# Fitting a nanobody to a clostridial sigma factor

The target is a sigma-70 family RNA polymerase sigma factor from Clostridium botulinum, possibly a single domain of it. The binder is a 115-residue nanobody, and each chain is numbered sequentially rather than by an antibody scheme.

Target: MNYKDIENLVIEAKRGDDEALLKLMVQFKPFIFKTANSFNIKNYDTFDLVQIGYIALINAVDKYKVGSNSFSSYVYTTIKNCMKCTARNNKKHKNILSINSTINECESL

Starting nanobody: QVQLQESGGGLVQAGGSLRLSCAVSGITFSSAIFYWYRQAPGKQRELVAIILSLGITVYADSAKGRFTISRDNTKNTVYLQMDNLKPEDTAVYYCNADYGYKDYWGQGTQVTVSS

The predicted pose of the binder on its target:
């Protein structure tokens, strides 16, 4: 998928188009898995970085300024930073608010 | 050994409802991400819904407002409640899981919606 196709999907997902959001999730799934695996966490039951990656992607769609940079560059950095921050803390999340709070902290730094 | 077993498919009249189940074993269910996919004859497999471990859900347009994905951590089971079914919903429905950075699939269950 090229840069323009991705930018168009982000525009549509920002407007609440869940199909566009699903297409973005499918597009970035390989990166999310590769990045999560690079942390090589042995305790699968404590934590799933793939889920953090998907939530970071969803939040990135909301926050990204279309035309400011490439969405791929923005989301690659955001996903890596959120996974790194979450893995370091080894925190179990009980709800979406806890996850979103963690992602917002990781993304701002 | 990881196993995903779908059930609940069948023949239903348009406008009817079905509840698909996916019984899961061999993984830590509460940590896994689950998907429902479907594949109609002659078409590519398509993602219908996703549910994250903490209950975040996202739906394809064809499913939104009619289908509900859910999970029951006490029964290690994922569900797809399908309401107001249409002939276009006729497909084999697959349960899919991401766990331990690996991808696991069920064998599928046939859903047929007659007009």
């Amino acid at each position: 998928m090229n840069y323009k196709d991705i930018e168009n999907l982000v525009i549509e997902a920002k407007r609440g188009d869940d199909e566009a959001l699903l297409k973005l999730m499918v597009q970035f799934k390989p990166f999310i898995f590769k990045t999560a695996n690079s942390f090589n966490i042995k305790n699968y039951d404590t934590f799933d970085l793939v889920q953090i990656g998907y939530i970071a992607l969803i939040n990135a769609v909301d926050k990204y300024k279309v035309g400011s940079n490439s969405f791929s560059s923005y989301v690659y950095t955001t996903i890596k930073n959120c996974m790194k921050c979450t893995a370091r803390n080894n925190k179990k999340h009980k709800n979406i608010l806890s996850i979103n709070s963690t992602i917002n902290e990781c993304e701002s730094l | 050994q990881v196993q995903l077993q779908e059930s609940g498919g069948g023949l239903v009249q348009a406008g009817g409802s079905l509840r698909l189940s996916c019984a899961v074993s061999g993984i830590t269910f509460s940590s896994a991400i689950f998907y429902w996919y479907r594949q109609a004859p002659g078409k590519q497999r398509e993602l219908v819904a996703i549910i994250l471990s903490l209950g975040i859900t996202v739906y394809a347009d064809s499913a939104k407002g009619r289908f509900t994905i859910s999970r029951d951590n006490t029964k290690n089971t994922v569900y797809l409640q399908m309401d107001n079914l249409k002939p276009e919903d006729t497909a084999v429905y697959y349960c899919n899981a991401d766990y331990g950075y690996k991808d696991y699939w069920g064998q599928g269950t046939q859903v047929t919606v007659s007009s």

The site is mostly helical. It includes nonpolar target residues such as L22, M25, F33 and V50, the polar Q51 and Y54, a basic K29, and acidic patches at D17–E19 and around D45 and D48.

All structures and binding effects described here come from computation, not from experiment. Each candidate is made from the incumbent, the best design so far, and compared with it.

## CDR2 and the flanking loops

What happens when L54F in CDR2 is combined with Y101V in CDR3?

Prediction: The candidate ranks lower. In the incumbent, L54 rests on target I99 and Y101 lies against target A36, Y44 and V50. Enlarging one side chain and shrinking the other leaves no reliable binding arrangement, and their effects cannot be separated.

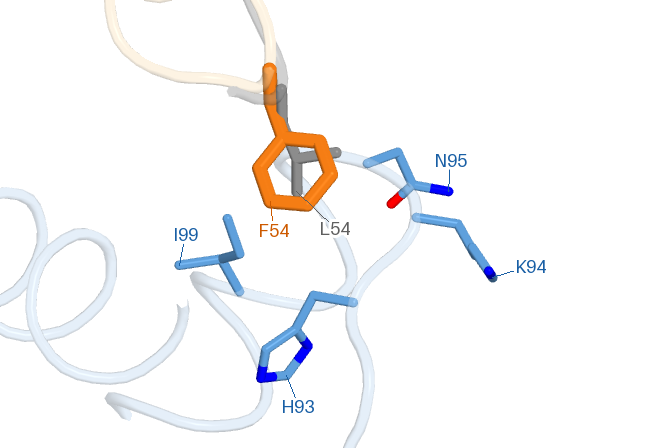
L54F near target H93, K94, N95 and I99, with the old side chain gray, the new one orange and target residues blue. In every panel, a dashed line is a polar contact in that particular model; the discussion ignores those that don't recur across predictions.

How does Y59K in CDR2 fare?

Prediction: It is favored by the calculation and is carried forward. Either side chain only grazes target D18, E19 and L22, but a positive charge plausibly suits this acidic neighborhood. Elsewhere, binder L47 reaches target V26, a backbone hydrogen bond to target Q51 passes from binder S31 to L54, and binder D61 draws away from the like-charged target E19.

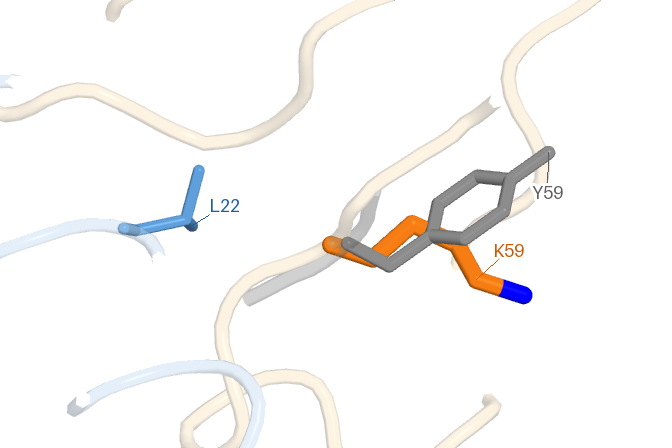
Y59K beside target L22.

What does L52G in CDR2 do?

Prediction: It is strongly deleterious. L52 nestles against target Q51, Y54 and I55, whereas the glycine variant has no credible docked structure. Removing the side chain probably leaves a cavity and loosens the loop.

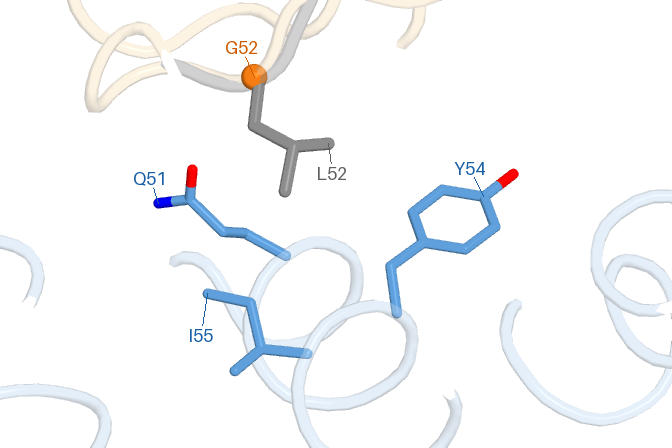
L52G near target Q51, Y54 and I55, with the variant overlaid on the earlier pose.

And Y101I in CDR3?

Prediction: The effect is negative. The incumbent's tyrosine leans on target A36 and N37, and with isoleucine the binder's placement becomes uncertain. A short, branched side chain may lack the ring's reach and flat surface.

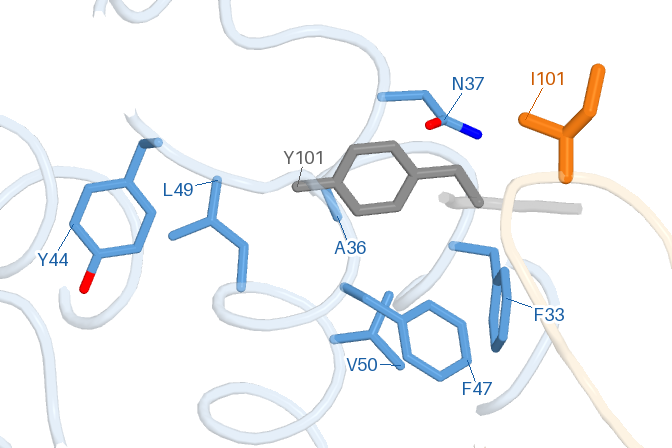
Y101I near target F33, A36, N37 and V50.

What follows from S31K in CDR1 together with K59W?

Prediction: The pair is heavily disfavored. S31 sits at the fringe of target D45 and K92, and K59 skirts target D18, E19 and L22. No dependable complex emerges, which these faint contacts do not explain, and neither mutation can be singled out.

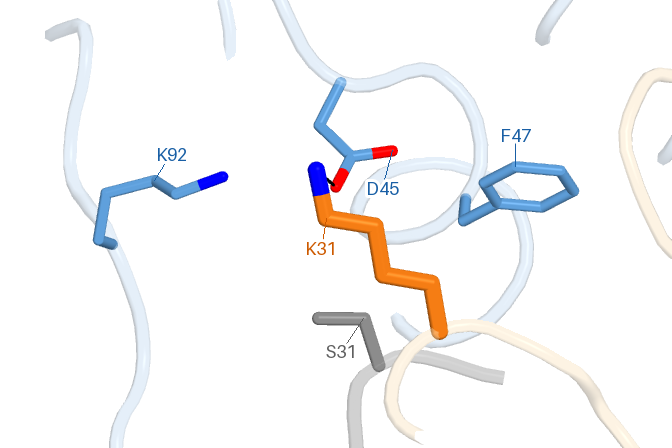
S31K near target D45, F47 and K92.

How do S31T and L54N fare together?

Prediction: The modelled interface improves, and both mutations join K59 in the incumbent. T31 forms a backbone hydrogen bond to target Q51 that S31 was not making. N54 trades leucine's backbone bond to target Q51 and its contacts with target K94, N95 and I99 for a hydrogen bond to target N100. An amide may suit this partly polar edge, although the credit belongs to the pair.

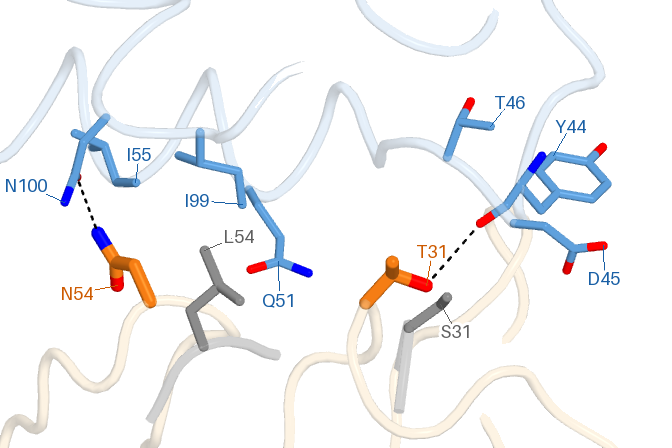
S31T and L54N with target D45, Q51, I99 and N100.

## CDR3 and the surrounding surface

What is the effect of Y101F?

Prediction: It ranks lower. The ring keeps target A36 but exchanges target Y44 and V50 for N37 and T46. Binder T28 and Y99 both lose their hydrogen bonds to target D45, so the cost may lie in leaving that carboxylate without those partners.

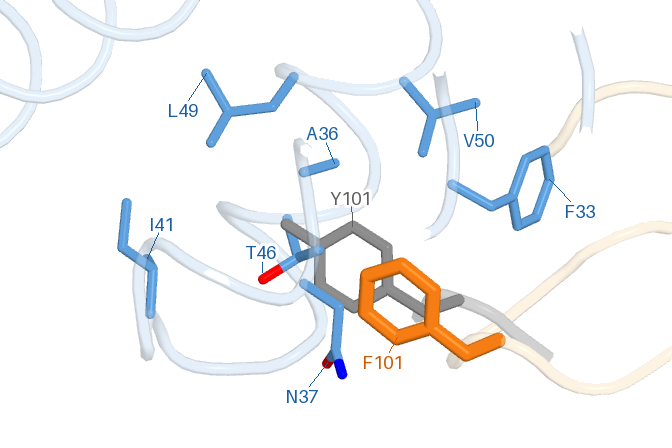
Y101F near target A36, N37, T46 and V50.

What about G100D, one position earlier in CDR3?

Prediction: The calculation disfavors it. G100 lies loosely by target Y44 and D48, while aspartate only brushes target K42, and binder Y101 loses target Y44. The loop may depend on glycine's small size or flexibility.

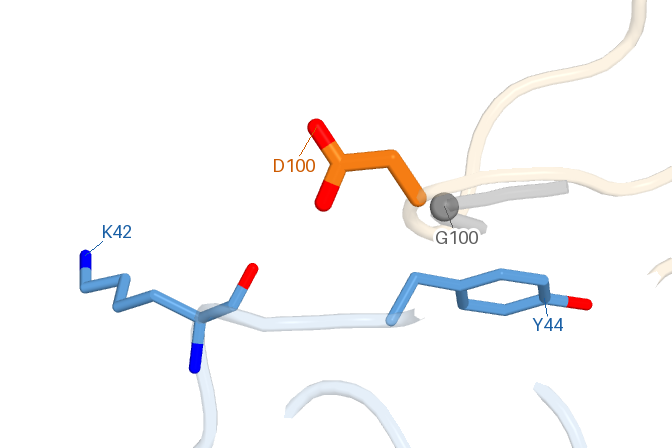
G100D near target K42 and Y44.

How does the design respond to A32V in CDR1 with K59L?

Prediction: The modelled interface deteriorates sharply. Valine gives up alanine's light touch on target Q51, and leucine stays as peripheral as lysine, though without its charge. Binder K64 even gains a salt bridge to target D18, so the contacts do not account for so large a drop.

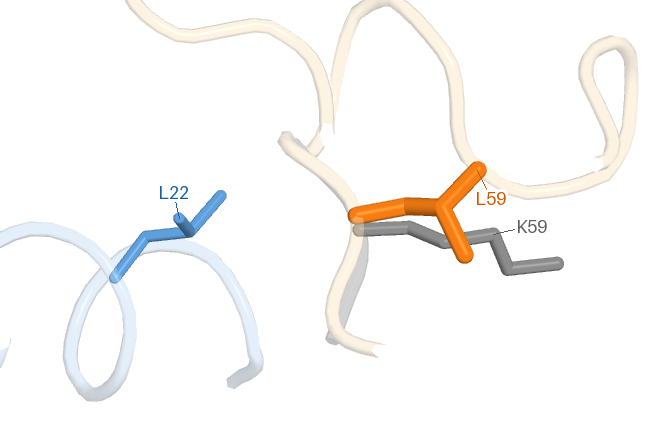
K59L beside target L22.

What if S53R in CDR2 accompanies D98Y in CDR3?

Prediction: The effect is strongly negative. S53 hydrogen-bonds to target Q51 through both backbone and side chain, while D98 forms a salt bridge with target K29 and touches target F33. The variant cannot be placed with confidence. Crowding by arginine or loss of the charge pair could each be responsible.

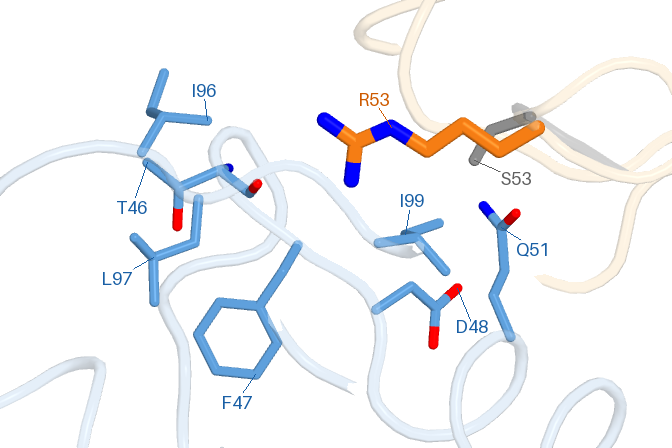
S53R near target F47, D48, Q51 and I96, with the variant overlaid on the earlier pose.

Where do K59Y and Y101P leave the design?

Prediction: It ranks far lower. Position 59 remains marginal, while proline drops tyrosine's contacts with target A36, Y44 and V50 and merely skims target N37. Binder T28 also loses its bond to target D45. Lost ring surface and a constrained backbone are plausible causes, though the lysine is gone too.

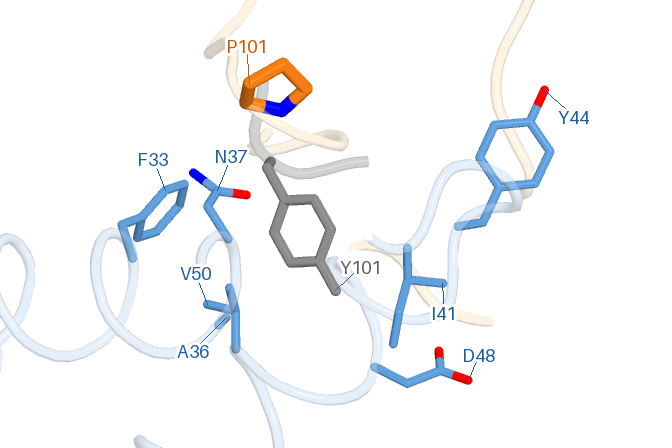
Y101P near target A36, N37, Y44 and V50.

What comes of S53I with Y101D?

Prediction: This combination is markedly deleterious, and no trustworthy pose is found. Isoleucine has no hydroxyl to offer target Q51, and aspartate brings a charge where the ring met target A36, Y44 and V50. Either mismatch might suffice.

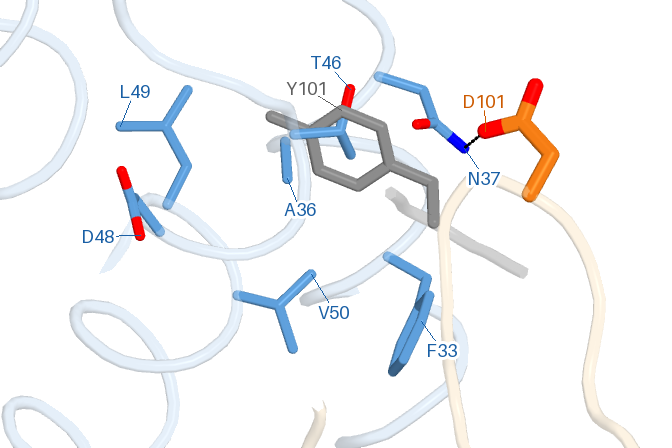
Y101D near target F33, A36, D48 and V50.

How does Y99F in CDR3 compare?

Prediction: It is strongly disfavored. Y99 touches target Y44 and hydrogen-bonds to target D45, whereas F99 lies on target F47 instead. Binder T28 also lets go of target D45, and binder Y101 of target A36. Only a hydroxyl is removed, which suggests that it helps position CDR3 in this incumbent.

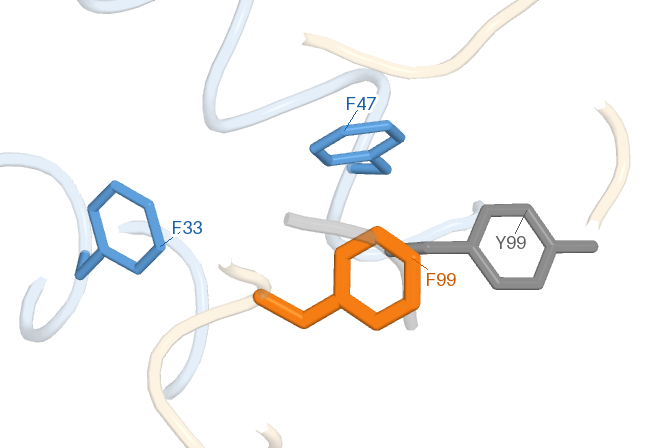
Y99F near target F33 and F47, with the old binder overlaid on the new pose.

## Across the binding face

What results from Y35E in CDR1 with K59Y?

Prediction: The candidate ranks below the incumbent. E35 swaps tyrosine's hydrogen bond to target Y54 for a salt bridge with target K29, and position 59 still makes little contact. Binder K64 also pairs with target D18, but the new salt bridges apparently fail to repay what the two mutations remove.

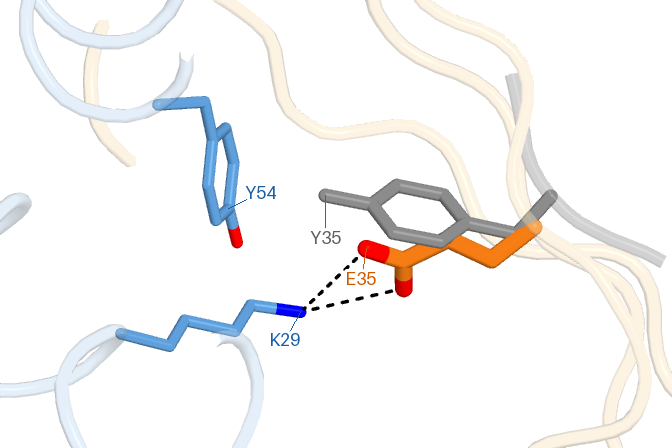
Y35E with target K29 and Y54.

How does I50T in CDR2 perform alongside Y101F?

Prediction: The effect is large and negative, with no convincing docked arrangement. I50 covers target L22 and M25, a greasy patch for which threonine is small and polar. Y101F alone costs less and keeps a pose, so I50T probably adds to the damage.

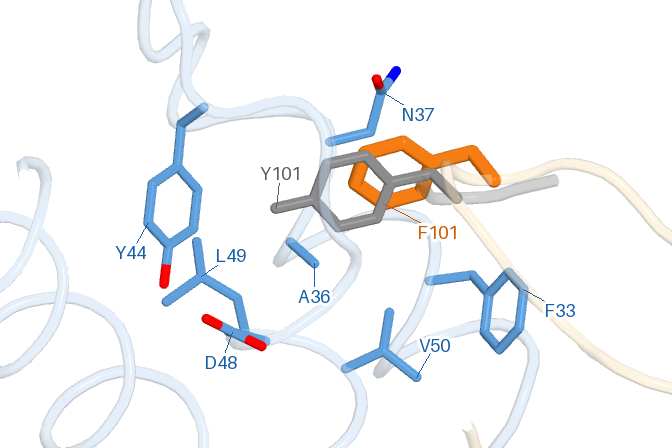
Y101F near target F33, A36, Y44 and V50.

What about L52F with Y101D?

Prediction: The calculation rates the pair far below the incumbent and cannot settle on a complex. L52 fits against target Y54, where a rigid ring may be too bulky. Aspartate again replaces the ring beside target A36, Y44 and V50, so phenylalanine's own effect is unknown.

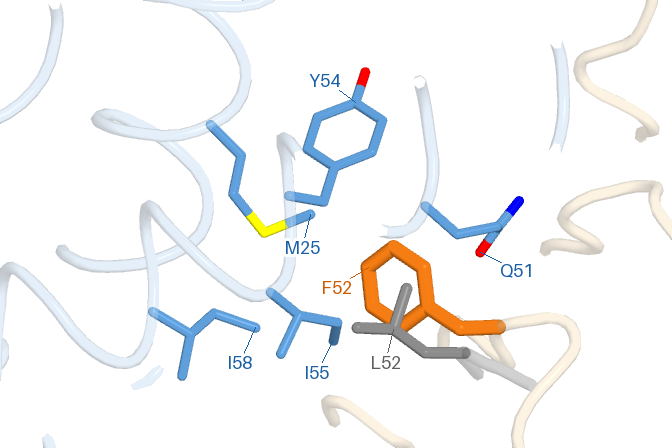
L52F near target M25, Q51, Y54 and I55.

What happens with T28N in CDR1 and K59W?

Prediction: The modelled interface deteriorates. T28 both touches and hydrogen-bonds to target D45, while N28 bonds only to its backbone. Tryptophan gains no real hold on target D18, E19 or L22. The thinner contact or the missing positive charge could explain the decline.

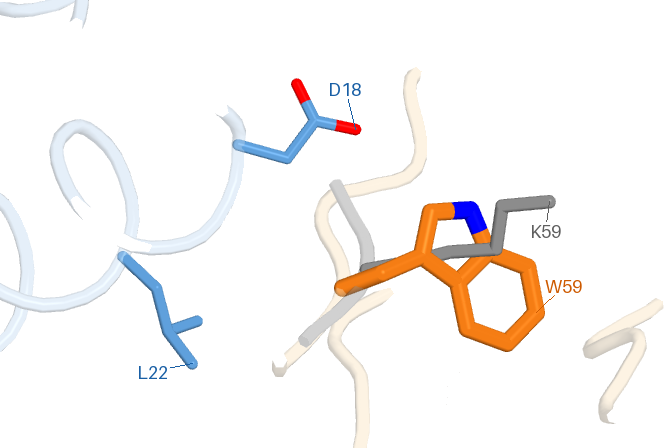
K59W near target D18 and L22.

How do T57Y in CDR2 and G100F fare?

Prediction: They rank much lower. Y57 loses threonine's slight contact with target D18. F100 presses on target D45, which loses its bond to binder T28. A nonpolar ring is probably a poor neighbor for that carboxylate, though neither mutation is isolated.

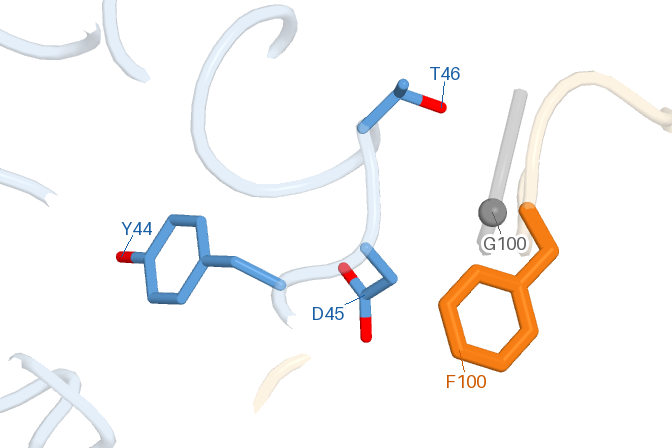
G100F near target Y44, D45 and T46.

What is the outcome of T31K with Y101F?

Prediction: The pair is beneficial and is carried forward. K31 replaces threonine's backbone bond to target Q51 with salt bridges to target D45 and D48. F101 leaves target Y44 and spreads over target F33, A36, N37, T46, F47 and V50. Binder S53 loses its side-chain bond to target Q51, while binder N54 gains a backbone one.

As with Y101F alone, binder T28 and Y99 release target D45, but here lysine supplies another partner, which may explain the reversal. T31K is never tested alone, and lysine at 31 ranks far lower when paired with K59W, so its value may depend on context.

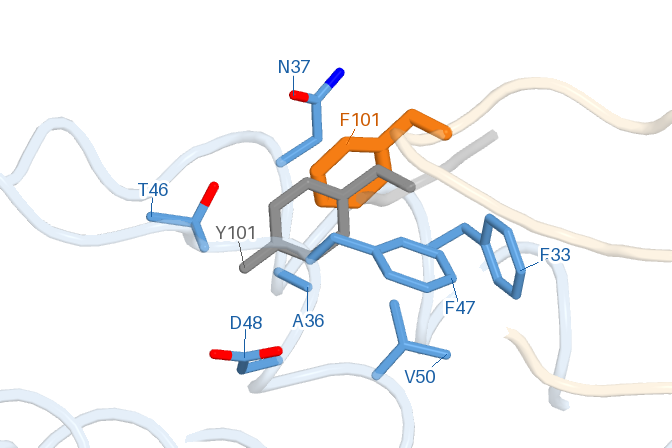
Y101F among target F33, A36, N37, T46, F47 and V50.

## What this target wants

The best design overall carries S31K, L54N, Y59K and Y101F relative to the start. It ranks far higher than the starting nanobody, and its predicted interface is moderately confident.

Final nanobody: QVQLQESGGGLVQAGGSLRLSCAVSGITFSKAIFYWYRQAPGKQRELVAIILSNGITVKADSAKGRFTISRDNTKNTVYLQMDNLKPEDTAVYYCNADYGFKDYWGQGTQVTVSS

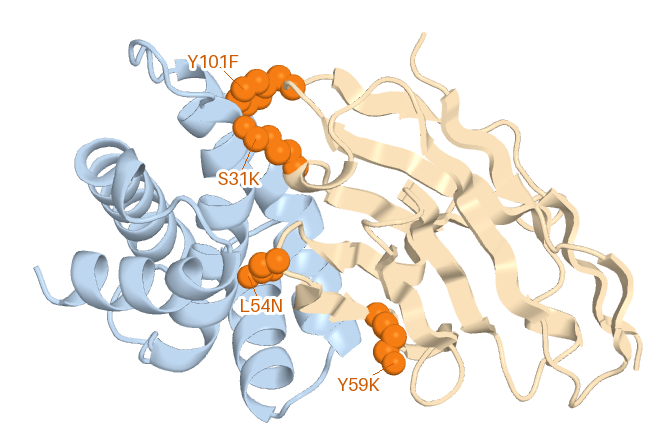
The whole final complex, with the target pale blue, the binder pale orange and the side chains that differ from the start as orange spheres.

The predictions favor a nonpolar center. Binder L47, I50 and V58 cover the patch around target L22 and M25, while binder I33, L52 and I56 meet the helix bearing target V50, Y54 and I55. Binder position 101 does best with an aromatic ring, and phenylalanine comes out ahead only alongside K31.

Around that center, the calculations favor matched polar groups: binder K31 at target D45 and D48, binder D98 at target K29, binder Y35 at target Y54, and binder S53 and N54 at target Q51. Lysine is preferred at binder position 59, near the other acidic patch. Several of these preferences rest only on paired mutations or modelled contacts.

Single mutations argue against stripping the binder's L52 side chain, removing the Y99 hydroxyl, or placing aspartate at 100 or isoleucine at 101. Paired ones add caution about threonine at 50 and bulk at 53 or 100. The predictions also tend to disfavor taking hydrogen bonds away from target D45 without giving it another partner.